# Side-chain substitutions in a minibinder against an Actinomycetota response regulator

The target was a response regulator from Actinomycetota, or possibly one domain of it. Proteins of this family typically relay signals in bacterial two-component systems.

Target sequence: MMDQVRVVIAEDEAIIRLDLRETLESSGYIVVAETGRGDEAVKLVSHHKPDVVILDVKMPGVDGIQAAREIASVEDTAVVILTAFSQRELIDEAVDAGALAYLVKPFEQSDLVPAIEIARRRHQEMRELSDQAKTLEERLEARKLIEKAKGFLVEKNSISENEAFKFIQKTAMSTRKAMVDIAQEIISENLE

The site considered here comprised the target's helical residues Ala14, Ile15, Ile16, Leu18, Asp19, Glu22 and Thr23, and its loop residues Glu13, Pro106, Phe107 and Glu108. The starting design was a 63-residue minibinder for which no reliable pose on the target could be predicted.

Starting sequence: SDAEIRRIEKSLILLTFIARRKPPGAEDRFMRNYNALMELVESEEHKRILREVKKELLRILRS

A model of the two together, with the target as the first chain:
Amino acid sequence: MMDQVRVVIAEDEAIIRLDLRETLESSGYIVVAETGRGDEAVKLVSHHKPDVVILDVKMPGVDGIQAAREIASVEDTAVVILTAFSQRELIDEAVDAGALAYLVKPFEQSDLVPAIEIARRRHQEMRELSDQAKTLEERLEARKLIEKAKGFLVEKNSISENEAFKFIQKTAMSTRKAMVDIAQEIISENLE
Amino acid sequence: SDAEIRRIEKSLILLTFIARRKPPGAEDRFMRNYNALMELVESEEHKRILREVKKELLRILRS
Repeated sequence: MMDQVRVVIAEDEAIIRLDLRETLESSGYIVVAETGRGDEAVKLVSHHKPDVVILDVKMPGVDGIQAAREIASVEDTAVVILTAFSQRELIDEAVDAGALAYLVKPFEQSDLVPAIEIARRRHQEMRELSDQAKTLEERLEARKLIEKAKGFLVEKNSISENEAFKFIQKTAMSTRKAMVDIAQEIISENLE
Repeated sequence: SDAEIRRIEKSLILLTFIARRKPPGAEDRFMRNYNALMELVESEEHKRILREVKKELLRILRS
């Protein structure tokens, strides 16, 4: 059974939008929403949380490149750009906006499925890297909080930094809490 | 109207692609899109032209 990949589509021409929907559904994708407008596409992605959004570049009002930029900056959704022309300037701009794959209209099912799969894979790789960076940030923040709590203990209780560190460590072990939690408690008690 | 003409032009690009490339399921895909287009077109003159274009494109598709 193929994965249940959820898709939002944004294409301003009703016939082309219908053809895209039918091609996606015949390929095993679930089209959870569709629109002819770029501003609505952003709202639909936020609401439905699809795995993939397919955005036509040229739409009335908010164009697909701007919609891609907005979606890529805040949503956990892979962006595929759909364009009538294979021009270097349009493709480069779409990539700069956060598009992970592109398709040129008209397309076959044999073009659509690989483009979606590539975009999903690239999105997953970006998520894994972002998670690694966030974990490092969390560790650095915990270190900063622990150093701050040590400073309060040194100043208030007239002990060495090593003694302050050992107190936080021992307290964390005996209470089965993270050292950062103990540090936050110490900081909170000293700011009151 | 100019909007209807542009819709027809974009749709004919798709229909012509299907007719010439003959992807799997081409006839069903062609007819589904053609019928949807005919439901949206309001001008009787445009509908008449589209029926003639359909005949030619289906001939190509079935060739």

Computation alone supplied the structures and determined whether a substitution strengthened binding, weakened it or left it unchanged. Each variant was made from, and compared with, the best design at that point, termed the parent. All substitutions were in the binder.

## 1. L14K and R32N

L14K put a positive charge in place of Leu14 in the binder's first helix, and R32N removed one from its second. Neither original residue had assignable contacts. Predicted binding worsened with the pair. The variant also lacked a dependable pose, so contacts could not explain the result.

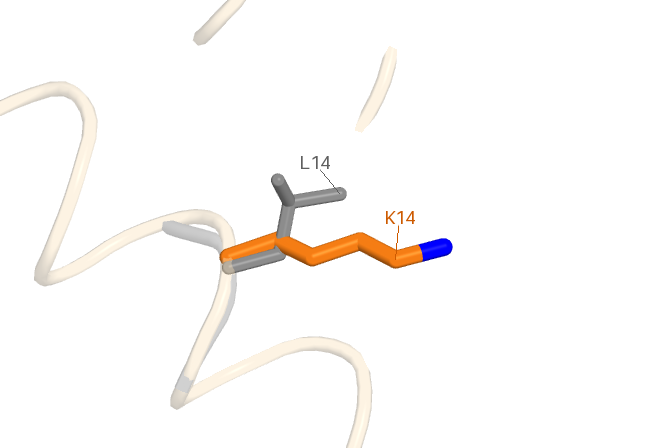
L14K, with the parent laid onto the variant's pose, the old side chain gray and the new one orange; target residues, blue in close-ups, are too distant to appear here. In every panel, a dashed line is a polar contact in that particular model; the description keeps to bonds found in a majority of the models.

## 2. R29N and A36F

In the second helix, R29N shortened and neutralized Arg29, while A36F gave Ala36 an aromatic ring. What the original residues touched was unknown. Carrying both, the binder was predicted to bind worse than the parent. No credible pose emerged, and the two effects could not be separated.

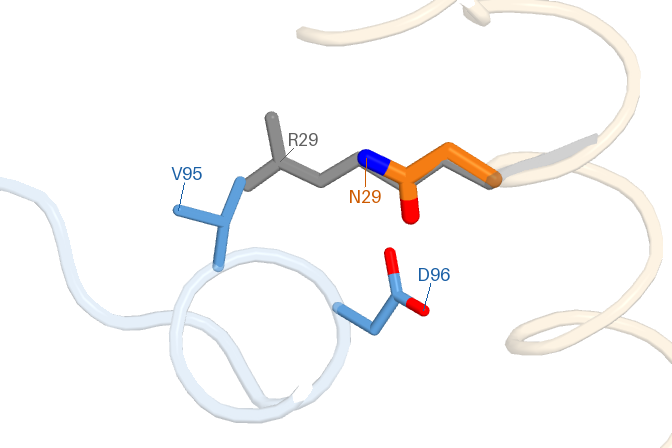
R29N near target Val95 and Asp96, with the parent laid onto the variant's pose.

## 3. L14E

L14E alone made the binder's Leu14, which had no established partner, acidic. Under this substitution, the interface was expected to become weaker. The variant could not be placed reliably, although the result suggested that a hydrocarbon side chain suited this position better than a carboxylate.

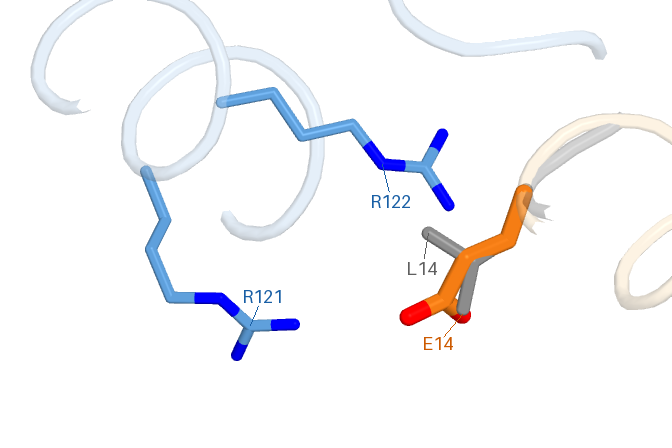
L14E near target Arg121 and Arg122, with the parent superposed on the variant's pose.

## 4. R7E

R7E reversed the charge of Arg7, early in the binder's first helix and without defined contacts. The computed verdict was that the substitution was detrimental. With the pose still unresolved, no structural cause could be identified.

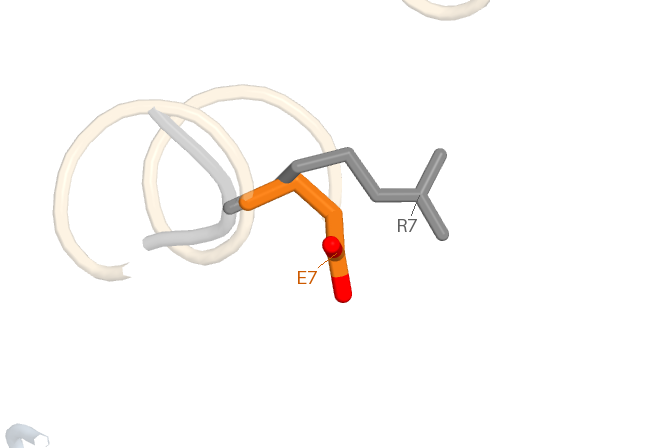
R7E, with the parent superposed on the variant's pose and no target residue near enough to draw.

## 5. F17D and N33G

F17D exchanged the ring of Phe17 in the first helix for a carboxylate, and N33G removed the side chain of Asn33 in the second. Neither residue had known partners. The variant's predicted affinity appeared lower than the parent's. Its placement remained uncertain; loss of nonpolar surface and loosening of the helix by glycine were both possible causes.

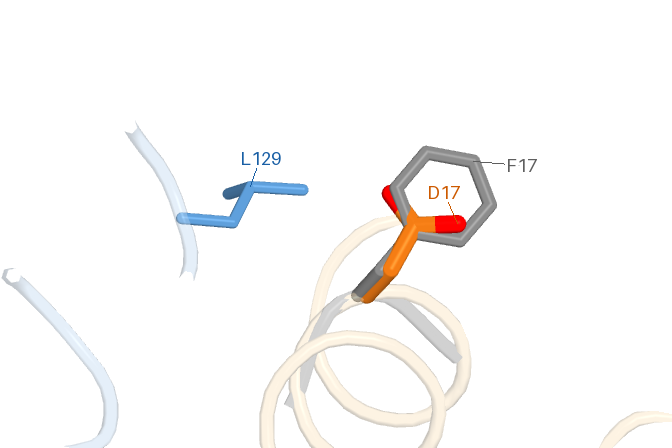
F17D near target Leu129, with the parent laid onto the variant's pose.

## 6. K10R

K10R kept the positive charge of Lys10, a first-helix residue with undetermined contacts, but spread it over a broader guanidinium group. Against the target, this made for a worse binder in the prediction. There was no trustworthy pose to explain the cost of so conservative a change.

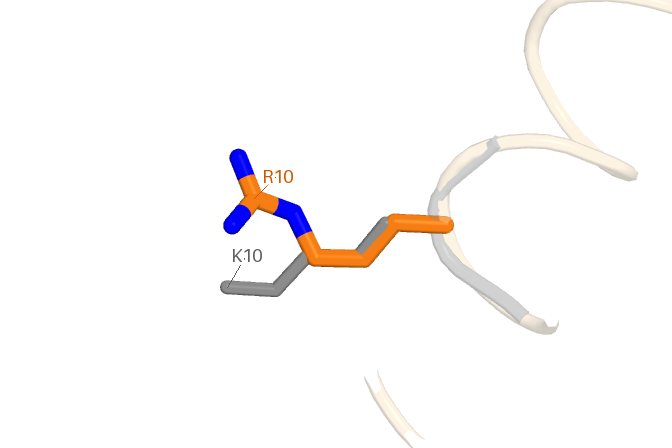
K10R, with the parent laid onto the variant's pose and no target residue within drawing range.

## 7. F17I and L37F

F17I removed an aromatic ring from the first helix, and L37F added one to the second. Contacts could be assigned to neither Phe17 nor Leu37. Modelled binding worsened with these substitutions. The variant had no settled pose either, but since both positions stayed hydrophobic, side-chain shape may have mattered.

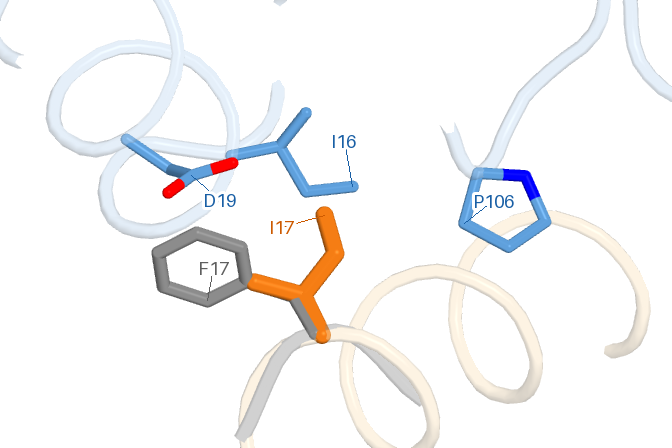
F17I near target Ile16, Asp19 and Pro106, with the parent superposed on the variant's pose.

## 8. R7M

R7M replaced the binder's Arg7, still without defined contacts, with flexible, uncharged methionine. Carrying it, the binder was predicted to bind better than the parent, and this variant became the new parent.

The complex could now be modelled with confidence, yet Met7 only grazed target Glu13, too little to explain the gain. Because glutamate here had been unfavorable, simply losing the positive charge seemed insufficient; methionine's nonpolar character may have contributed.

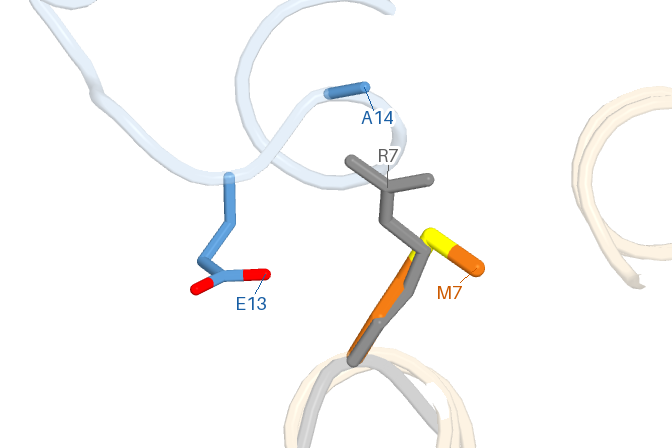
R7M beside target Glu13 and Ala14.

## 9. R21K and R32E

R21K altered the binder's Arg21, which formed a salt bridge from the first helix to target Glu108. R32E altered Arg32, which lay against target Glu22. Under the pair, the predicted interface became much weaker, and the pose was no longer reliable. Lysine may have lacked the reach for the bridge, or the new glutamate may have been repelled by target Glu22; neither was tested alone.

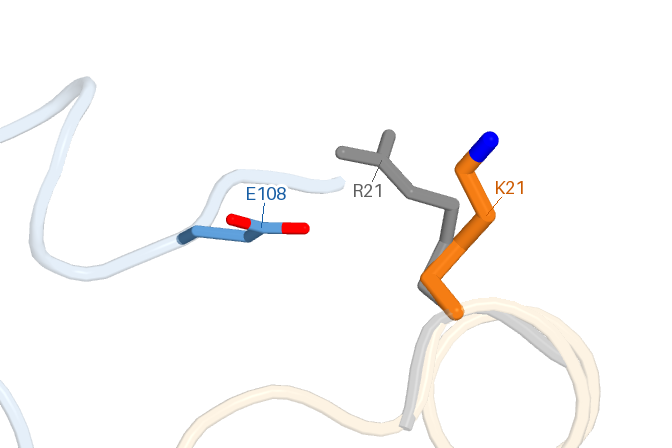
R21K beside target Glu108, with the variant laid onto the parent's pose.

## 10. I13Y and R29T

I13Y enlarged Ile13, a first-helix residue resting on target Pro106. R29T shortened Arg29, which made a salt bridge to target Asp19 and a hydrogen bond to the backbone of target Phe107. The combination was computed to be strongly detrimental, and no new contacts could be trusted. Threonine has neither the length nor the charge to reproduce arginine's interactions, a plausible cause, although crowding by tyrosine could not be excluded.

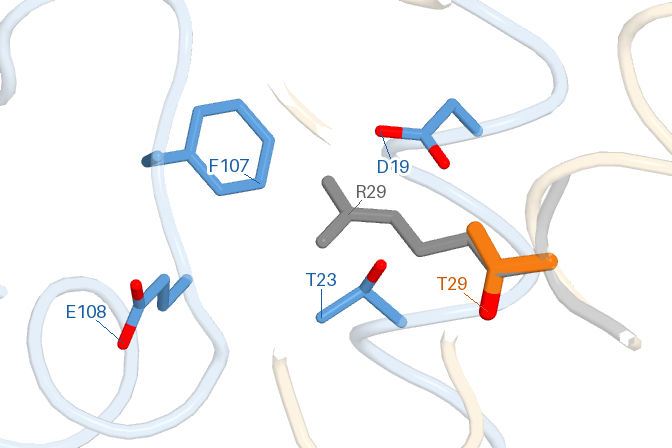
R29T with target Asp19, Thr23, Phe107 and Glu108, the variant laid onto the parent's pose.

## 11. R32L and N33L

R32L and N33L placed adjacent leucines in the second helix. In the parent, Arg32 leaned on target Glu22, while Asn33 touched target Ile15 and Asp19 and hydrogen-bonded to the latter. The variant's predicted affinity appeared higher than the parent's, and both substitutions were carried forward.

Leu32 kept the contact with target Glu22. Leu33 gave up the hydrogen bond but reached target Leu18 as well as Ile15 and Asp19, and the binder's Leu14 gained contact with target Ile16. A more continuous hydrophobic surface probably outweighed the lost polar interaction, though neither leucine could be credited separately.

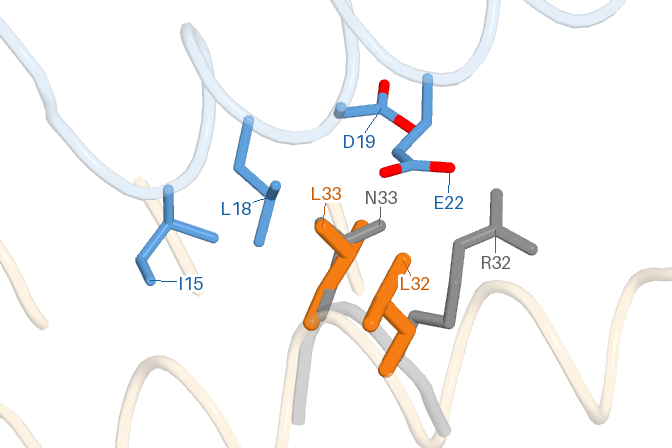
N33L and R32L with target Ile15, Leu18, Asp19 and Glu22.

## 12. F17I and L32V

F17I replaced the binder's Phe17, which lay across target Pro106, Phe107 and Glu108, and L32V shortened Leu32 beside target Glu22. Together they made for a far worse predicted binder, with no dependable pose. Isoleucine probably could not cover the target loop as the flat ring had, and both new residues are β-branched, which helices tend to accommodate less readily. F17I had now appeared in two unfavorable pairs, but never alone.

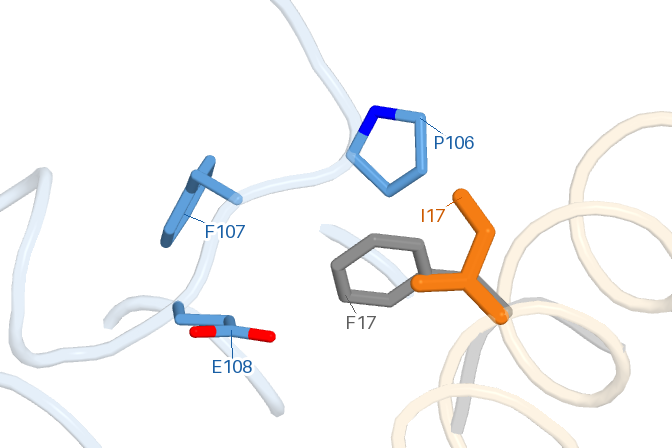
F17I with target Pro106, Phe107 and Glu108, the variant superposed on the parent's pose.

## 13. K10S and L14I

K10S truncated the binder's Lys10, which lay against target Glu13 and formed a salt bridge with it. L14I moved the branch point of Leu14, which touched target Ile16 and Asp19. Computed binding worsened with the pair.

Ser10 only brushed target Glu13 and Ile16, and Ile14 retained target Ile16 but lost Asp19. The binder's Leu40 also lost contact with target Ile15. The decline plausibly reflected both the missing salt bridge and looser packing.

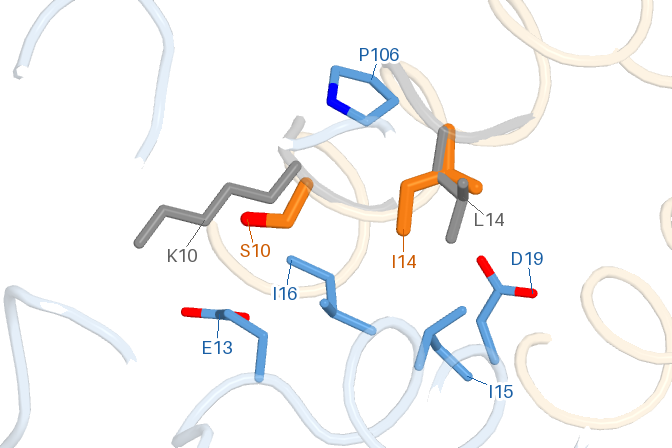
L14I and K10S with target Glu13, Ile15, Ile16, Asp19 and Pro106.

## 14. L33W and L37V

L33W enlarged the binder's Leu33, seated among target Ile15, Leu18 and Asp19, while L37V trimmed Leu37, another partner of target Ile15. Carrying both, the binder was expected to bind far worse than the parent. It could no longer be positioned reliably. Tryptophan may have been too bulky to fit against the target helix, and valine too short to reach it.

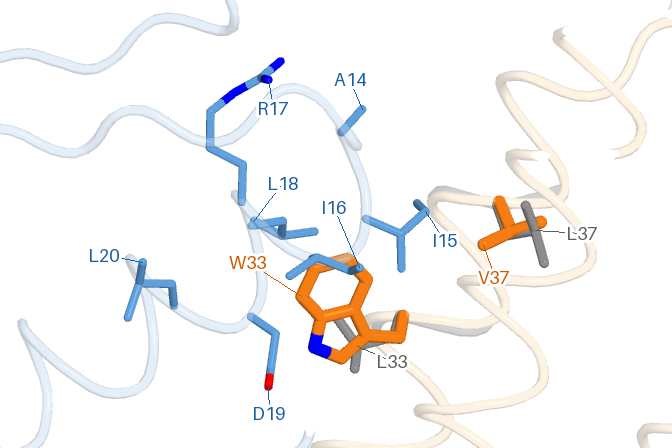
L33W and L37V against target residues Ala14 through Leu20, with the variant laid onto the parent's pose.

## 15. L14N and R29N

L14N and R29N put an asparagine in each of the two helices. The binder's Leu14 had contacted target Ile16 and Asp19, and its Arg29 had linked target Asp19 with the Phe107 backbone. Under these substitutions, the modelled interface became much weaker, and no credible pose remained. A short, neutral amide probably replaced neither leucine's nonpolar packing nor arginine's salt bridge, though their separate costs were unknown.

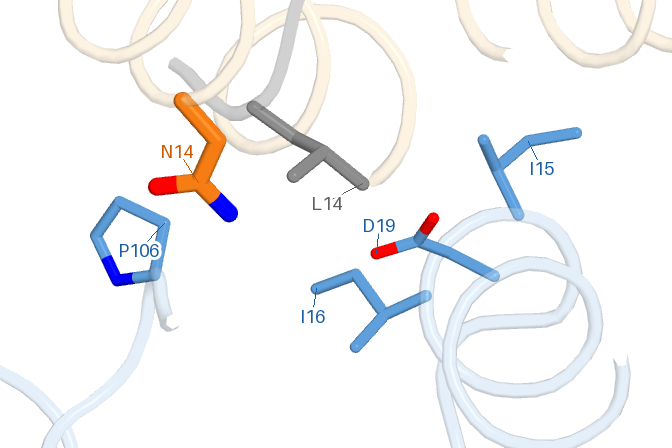
L14N with target Ile15, Ile16, Asp19 and Pro106, the variant superposed on the parent's pose.

## 16. M31I

M31I changed Met31, a second-helix residue with no persistent target contact. The computed verdict was that the substitution was inconsequential, and the parent was retained. Ile31 likewise made no lasting contact, suggesting that the position lay outside the binding surface.

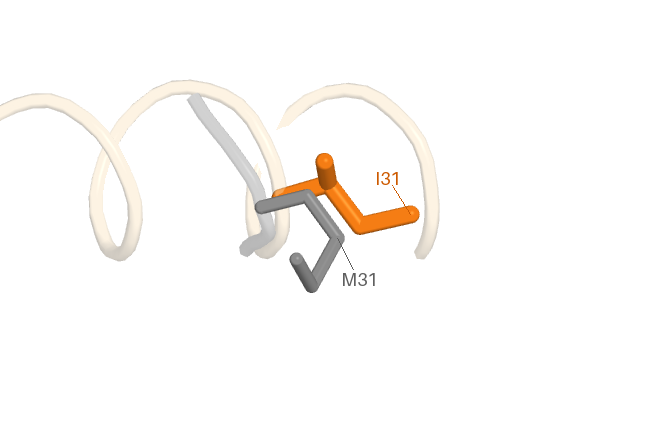
M31I, with no target residue close enough to be shown.

## 17. I13E and P23S

I13E made the binder's Ile13, which rested on target Pro106, acidic. P23S replaced Pro23, a binder loop residue without a stable target contact. The variant's predicted affinity appeared far higher than the parent's, and both substitutions were kept.

The binder's new Glu13 had no consistent target contact, whereas Ser23 hydrogen-bonded to target Glu108. That same glutamate gained packing from the binder's Arg21 and a salt bridge from its Arg29. Exchanging rigid proline for a hydrogen-bond donor may have let these residues gather around the carboxylate, but a contribution from I13E could not be ruled out.

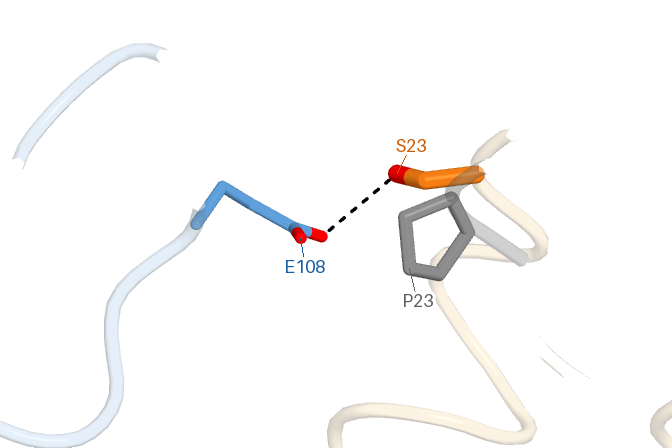
P23S beside target Glu108.

## The resulting design and the target's preferences

The best design overall was variant 17, which carried R7M, I13E, P23S, R32L and N33L. It was predicted to bind far better than the starting design, with a confidently modelled interface.

Final sequence: SDAEIRMIEKSLELLTFIARRKSPGAEDRFMLLYNALMELVESEEHKRILREVKKELLRILRS

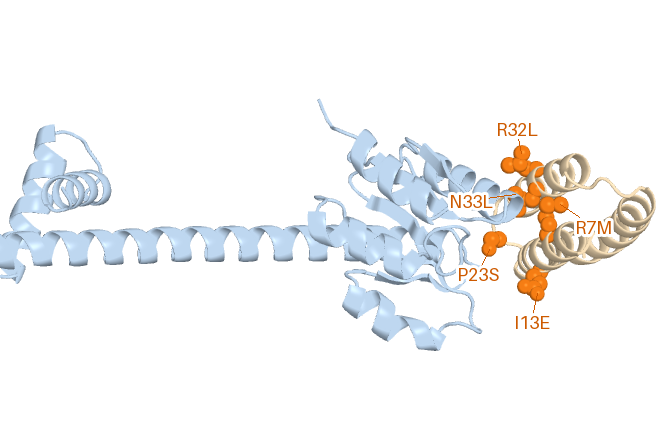
The final complex, with the target pale blue, the binder pale orange and side chains that differ from the start as orange spheres.

The predictions favored a hydrophobic center bordered by partners for the target's acidic residues. Binder leucines at positions 14, 33, 37 and 40 covered target Ile15, Ile16 and Leu18, with Ser11 also touching Ile15. The binder's aromatic Phe17 spanned the target loop from Pro106 to Glu108, and its Leu32 lay against target Glu22.

Around this center, the favored side chains were long and basic or able to donate a hydrogen bond. The binder's Arg29 engaged target Asp19, Glu108 and the Phe107 backbone, its Arg21 and Ser23 converged on target Glu108, and its Lys10 met target Glu13. Methionine was preferred to arginine or glutamate at binder position 7, whereas hydrophobic contact from position 13 appeared dispensable.

The predictions disfavored polar or charged residues at binder position 14, loss of the ring at 17, shorter replacements for the arginines at 21 and 29, arginine or serine at 10, an acid at 32, and glycine or tryptophan at 33. Variants that replaced interface leucines with β-branched residues also fared worse. Most of these preferences were inferred from paired substitutions, but together they pointed to closely fitting nonpolar side chains over the target's hydrophobic patch, with basic groups reaching the carboxylates around it.